# A nanobody against an alphaproteobacterial response regulator

The target is a response regulator from Alphaproteobacteria.

Target sequence: MARVLVVEDEFVIALNASMLLEDEGMLVDTAYDGAEALEMIVSNPPSLIVTDYMMPVMDGLELITALRRQGWRGPIILATAISEDRLPSNYKGGHDAYISKPYMAGDFVSLVKELLARAGQ

Starting nanobody, numbered sequentially rather than by an antibody scheme: QVQLQESGGGLVQPGGSLRLSCAASGRIPNPIYVSWFRQAPGKEREFVATALEKSGKTFYADSVQGRFTVSRDNAKNTVYLQMNSLKPEDTAVYYCAIGSRDSSGNREYYWGQGTQVTVSS

Predicted complex (target, then binder):
Amino acid sequence: MARVLVVEDEFVIALNASMLLEDEGMLVDTAYDGAEALEMIVSNPPSLIVTDYMMPVMDGLELITALRRQGWRGPIILATAISEDRLPSNYKGGHDAYISKPYMAGDFVSLVKELLARAGQ
Amino acid sequence: QVQLQESGGGLVQPGGSLRLSCAASGRIPNPIYVSWFRQAPGKEREFVATALEKSGKTFYADSVQGRFTVSRDNAKNTVYLQMNSLKPEDTAVYYCAIGSRDSSGNREYYWGQGTQVTVSS
């Protein structure tokens, strides 16, 4: 059974994302900033990460950069209201997919399933 | 079946305060969070506040930030919503909700019946 980590600083957005994935039979954990997420990933690596960009303490791009530098190789979805072409120019990429918020529930679920399937889940 | 019961609602003047309580009729296994939602007539239910069980981290809707405080009295196993500086816009039915995991790790959601808060001159 695939374990997904949702990293999102807004409680209701995190809850809604979690419920959508749980309805598909996934186990879902939530972290509410990048530092909390990093601690959880180190102690119990998930099958896939969905992260927002703008979060307190450690933002989603910092999280992605830290994970890739540490050698974590799983799929990462960047889910944010900020369009991909407006991401900081010094961000080197490290996410495997992007989805714009607000997103359609079906598009979100399909993207997560696609990446899990490619990673062998 | 465990039921949630809210109390402490009522009629209050603008600028006044109320404290809502949320109590469960029995033990809820592995609680994750306690949340407050509200629904005004003709509107969708909206998020108000949450407290996470493990970390104690709290979240507030922008409309109530700085005026409402969620807290827990562990001795009484009761969760509170302290509502200060109340405005007519806070008039709604307030619901307590608890997110938990059952013995198999599946998420379970419990909702209360609601308590009316009316802010009027």

Nothing here has been measured: the structures and all effects on binding are a model's predictions.

## The rings facing target F11

The first round makes the change F59Q in the nanobody's CDR2, where the phenylalanine lies against target F11 and Y32. The result is predicted to be a far looser binder than the starting design. It cannot be placed reliably on the target, probably because a polar amide is a poor partner for two aromatic rings.

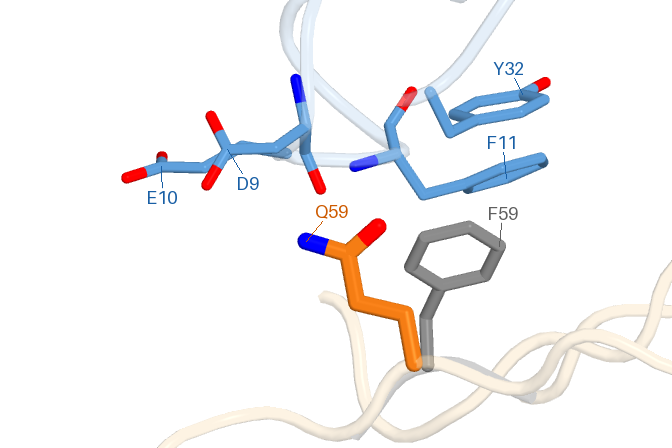
F59Q laid onto the earlier pose, with the old side chain gray, the new one orange, and target D9, E10, F11 and Y32 blue. Here and below, any dashes link polar atoms that lie close in one sampled model; the description keeps to bonds found in a majority of the models.

F59Y adds a hydroxyl to the same ring beside target F11 and Y32. This is expected to impair binding severely. No trustworthy complex emerges, so I can only suggest that the site lacks room or a partner for the hydroxyl.

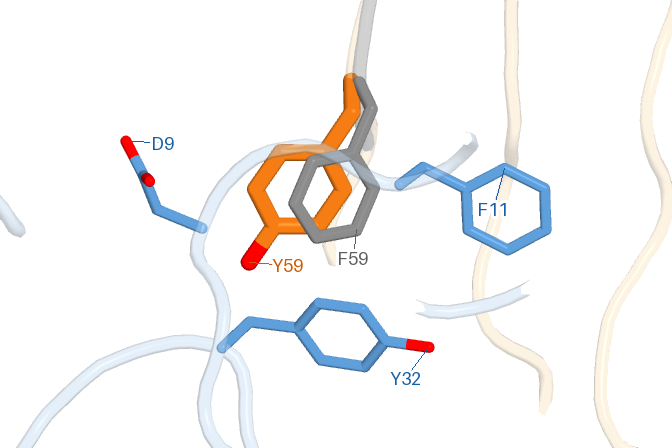
F59Y laid onto the earlier pose, beside target D9, F11 and Y32.

In CDR1, Y33S replaces a tyrosine that rests on target F11 and L15. Predicted recognition is much poorer than for the starting design. The binding mode becomes uncertain; serine is presumably too short to cover these hydrophobic helix residues.

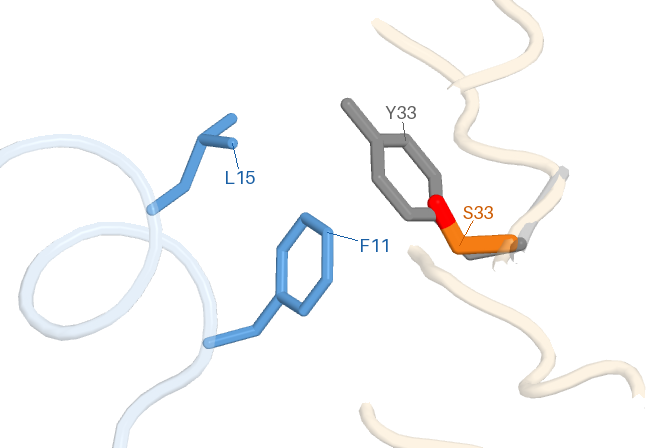
Y33S laid onto the earlier pose, with target F11 and L15.

Y33R/G105Y changes that same partner of target F11 and L15, along with a CDR3 glycine that grazes target L27. The pair gives a far looser binder in the model, with no dependable placement. A charge against the hydrophobic patch is a plausible cause, but neither change is tested alone.

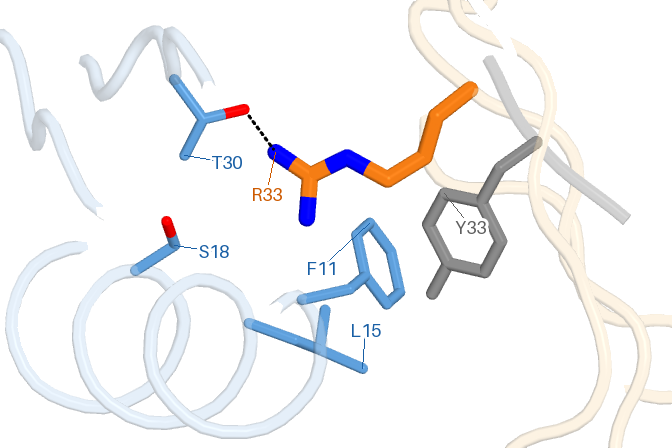
Y33R with target F11, L15, S18 and T30.

F59L puts an aliphatic side chain in place of the ring that meets target F11 and Y32. It is predicted to impair binding greatly, so the starting design remains the current lead. The complex is poorly defined, suggesting that hydrophobicity alone cannot replace the reach and flat face of phenylalanine.

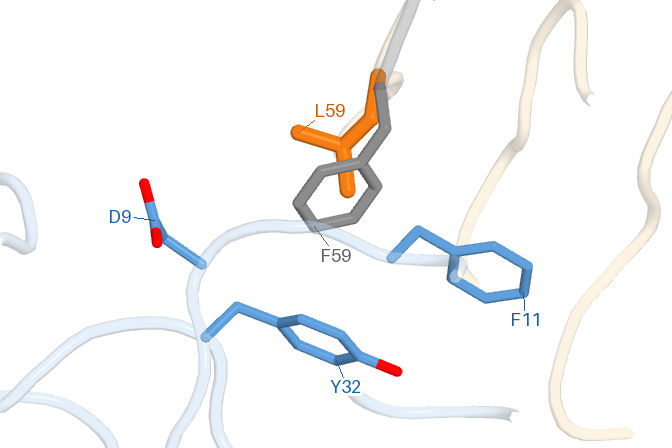
F59L laid onto the earlier pose, near target D9, F11 and Y32.

## The target strand and the CDR1 loop

N106H alters a CDR3 asparagine with no consistent target contact. In this variant, modelled recognition improves, and it becomes the current lead. The histidine settles against target L27, while binder R107 loses its hydrogen bond to the backbone of target V28. The new packing on the strand apparently outweighs that loss.

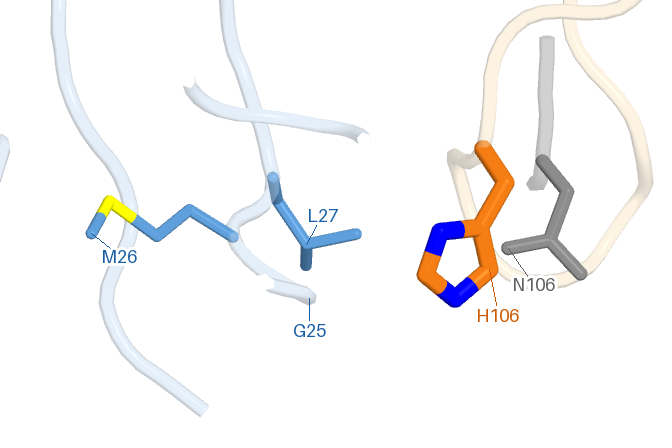
N106H with target G25, M26 and L27.

With H106 carried forward, the next round evaluates I28L, at a CDR1 position that does not steadily touch the target. The computed result is a looser binder than the current lead. Leucine makes no lasting contact either, but the nanobody shifts and its F59 loses touch with target F11. The effect may be transmitted through the shape of the loop.

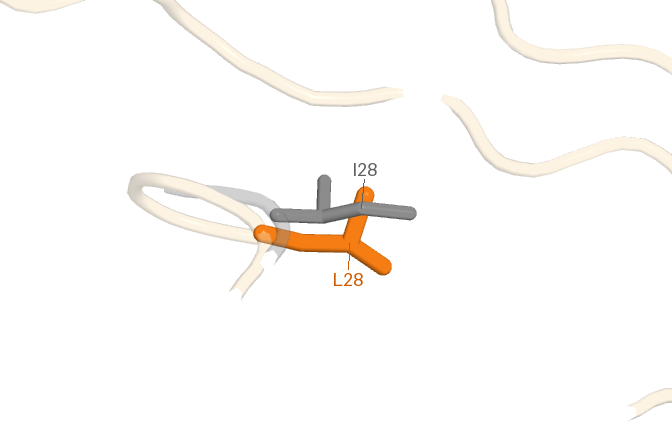
I28L with the old binder laid onto the new pose and no target residue near enough to draw.

R101A removes a CDR3 arginine that forms a salt bridge with target D29 and a hydrogen bond to the backbone of target V28. Binding is expected to suffer badly. The model finds no convincing arrangement, probably because a methyl side chain cannot replace this polar anchor to the strand.

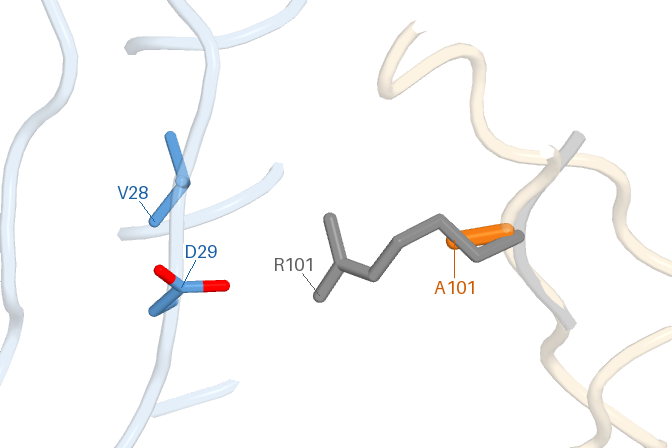
R101A laid onto the earlier pose, with target V28 and D29.

## Around target Y32, F11 and L15

T50Y/F59H changes two CDR2 residues: the threonine contacts target F11, and the phenylalanine contacts both F11 and Y32. Predicted recognition is far poorer than in the current lead, and the geometry is unresolved. Tyrosine may crowd the site or histidine may be too polar; this round cannot separate the two.

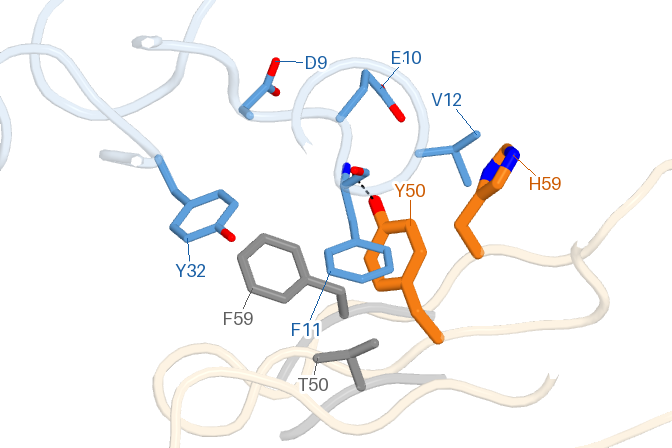
T50Y/F59H with target D9, E10, F11, V12 and Y32.

L52D puts a carboxylate where a CDR2 leucine leans on target Y32. The variant is modelled as a much looser binder than the current lead, with no settled position. Losing nonpolar contact with the ring and desolvating a charge could both contribute.

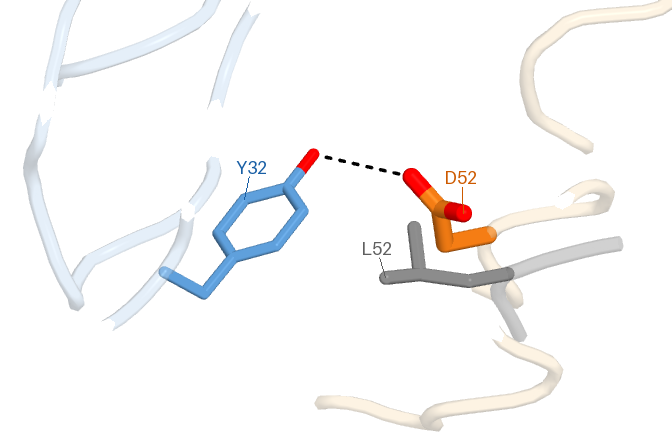
L52D beside target Y32.

L52N offers target Y32 a neutral amide in place of the same leucine. This is predicted to impair binding sharply, and again the placement is unreliable. Charge therefore seems an incomplete explanation for the aspartate result, since both changes give up leucine's hydrophobic surface.

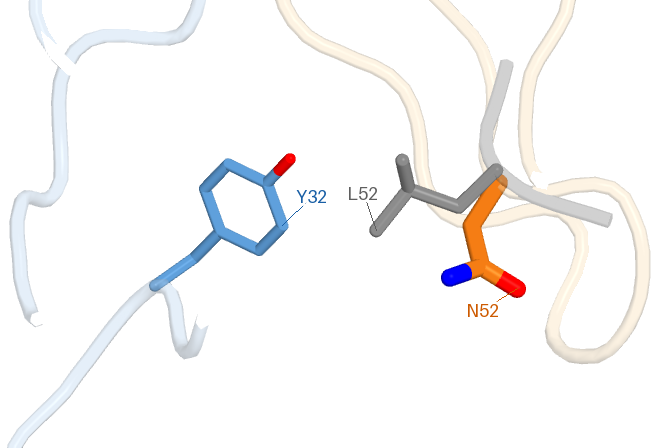
L52N laid onto the earlier pose, beside target Y32.

Y33F takes the hydroxyl off the CDR1 ring that covers target F11 and L15. Computed recognition improves over the current lead, and F33 is carried forward with H106. The ring keeps the same two partners, so the contacts do not explain the gain. Perhaps it is simply easier to bury without a polar tip.

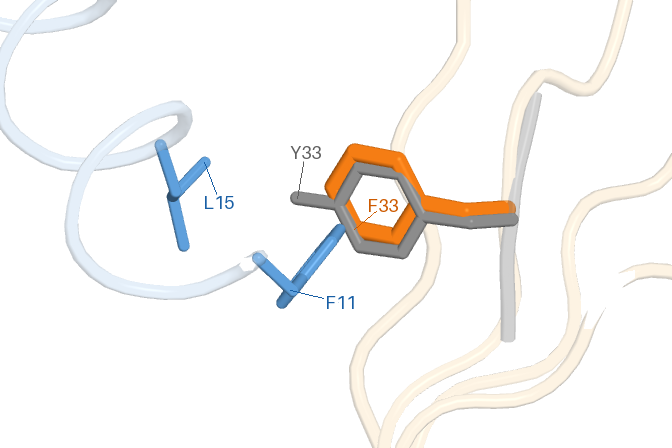
Y33F with target F11 and L15.

F33L then exchanges that ring on target F11 and L15 for a branched side chain. The prediction is a far looser binder than the current lead, without a credible docking position. Taken with the other changes here, this suggests that the helix needs a broad aromatic face over it.

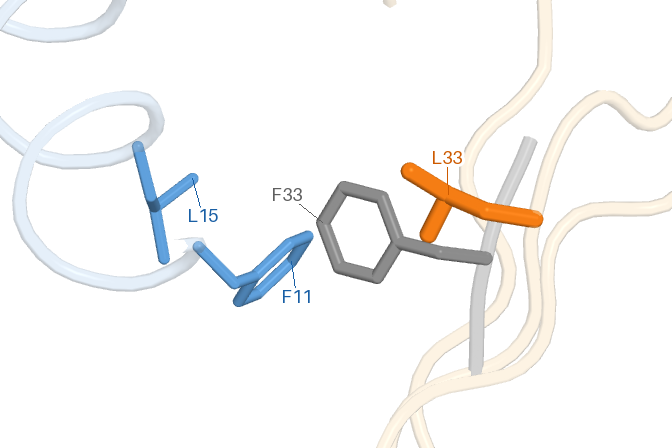
F33L with target F11 and L15.

## CDR3 and the neighbouring loops

F59Y/R107Q alters the ring against target F11 and Y32, together with a CDR3 arginine. In the current lead, that arginine lies along target E22, forms a salt bridge with it and hydrogen-bonds to target T30. The pair is expected to weaken binding greatly, and yields no reliable structure. F59Y was already very costly alone, so the effect of removing the arginine remains unknown.

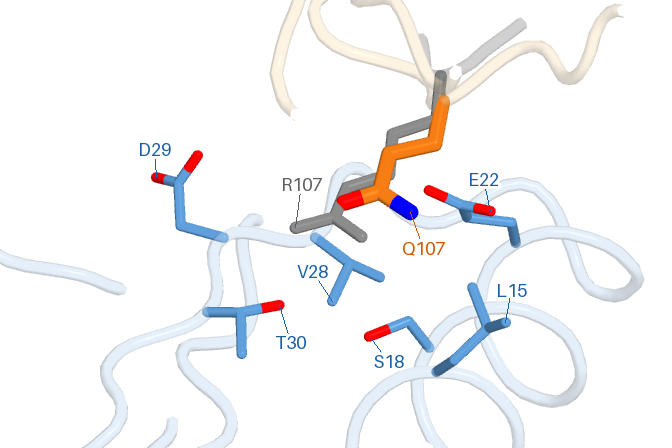
R107Q laid onto the earlier pose, with target L15, S18, E22, V28, D29 and T30.

P31V/I32L changes the two CDR1 residues just before binder F33, neither in sustained contact with the target. Predicted recognition is improved, and both changes join the current lead. The new side chains make no regular contact either. They might help the loop present F33, but the contacts offer no explanation, and neither change can be credited separately.

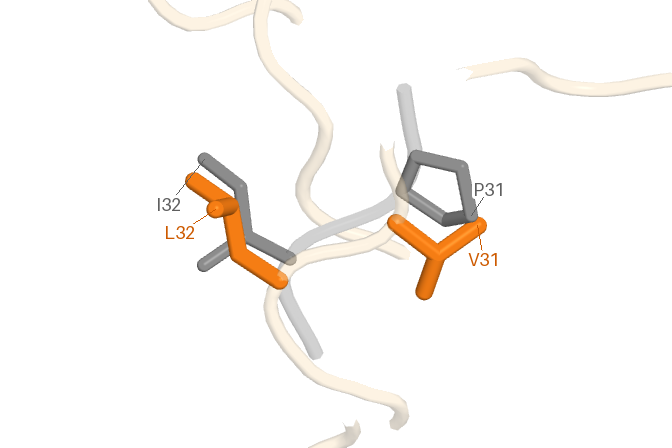
P31V/I32L, with no target residue close enough to draw.

S104G trims a CDR3 serine that only brushes target L27. The variant is predicted to bind about as tightly as the current lead and is not kept. Glycine still skims L27, while binder H106 loses a contact it has by now made with target M1. Neither that contact nor the serine side chain seems to contribute much.

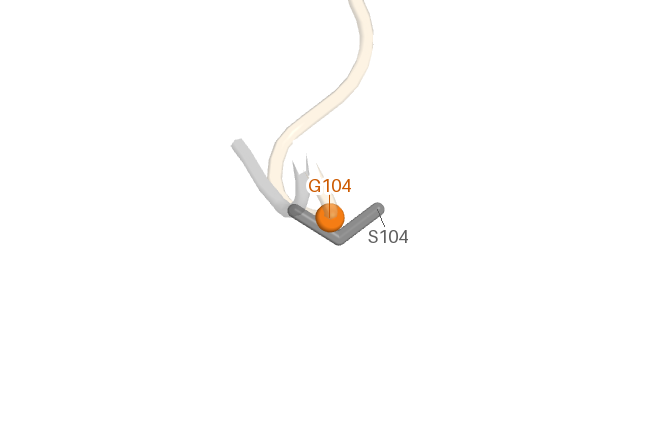
S104G, with no target residue close enough to draw.

H106E replaces the histidine that sits against target M1 and L27. In the model it makes little difference to binding, so histidine stays. Glutamate touches both residues only lightly, which suggests that close packing on L27 is not the whole reason for the earlier gain over asparagine.

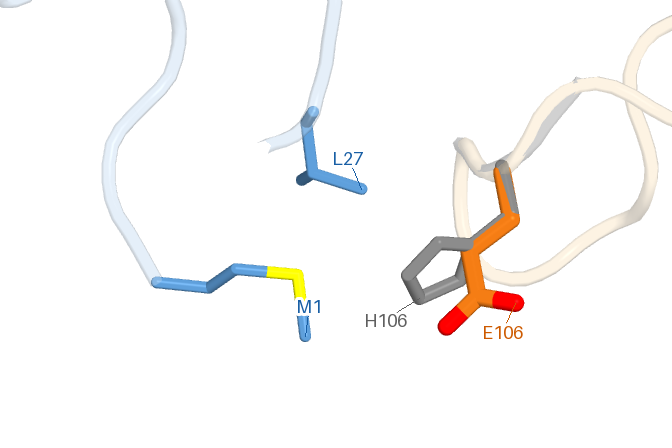
H106E with target M1 and L27.

F59A cuts the CDR2 side chain facing target F11 and Y32 back to a methyl group. Predicted recognition is poorer than in the current lead. Alanine has no stable contact with the target, although binder S35 now meets target F11. The penalty is milder than for the other replacements here, perhaps because a small residue lets its neighbours adjust, though those were tested in earlier backgrounds.

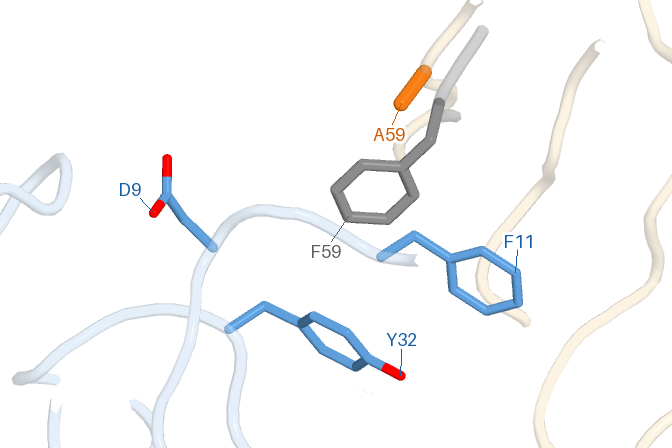
F59A with target D9, F11 and Y32.

## The interface as a whole

The best design carries P31V/I32L/Y33F/N106H. It is predicted to bind far better than the starting nanobody, and its interface is modelled with confidence.

Final sequence: QVQLQESGGGLVQPGGSLRLSCAASGRIPNVLFVSWFRQAPGKEREFVATALEKSGKTFYADSVQGRFTVSRDNAKNTVYLQMNSLKPEDTAVYYCAIGSRDSSGHREYYWGQGTQVTVSS

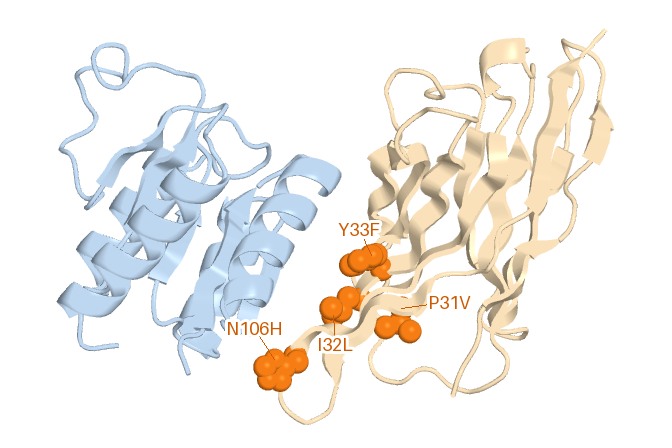
The final complex, with the target pale blue, the binder pale orange and the side chains that differ from the start as orange spheres.

The predictions favor a closely fitted hydrophobic cluster around target F11. Binder position 33 does best with phenylalanine over target F11 and L15, while leucine at 52 and phenylalanine at 59 meet target F11 and Y32. Binder T50 and framework F47 complete the cluster, with F47 also reaching target V12, though neither is tested alone.

Beside that cluster, the predictions favor arginine at binder 101, holding target D29 and the V28 backbone. Binder R107 engages target E22 and T30, and binder Y109 lies across target L15 and M19 and hydrogen-bonds to E22, but their individual importance is untested. The edge near target L27 looks more tolerant, accepting serine or glycine at binder 104 and histidine or glutamate at 106.

The changes to avoid are polar residues in the hydrophobic cluster, a hydroxyl on the ring at binder 33 or 59, smaller substitutes for either ring, and truncation of binder R101. Residues outside the contact surface also count: in CDR1, the predictions favor isoleucine over leucine at 28, and valine and leucine together at 31 and 32.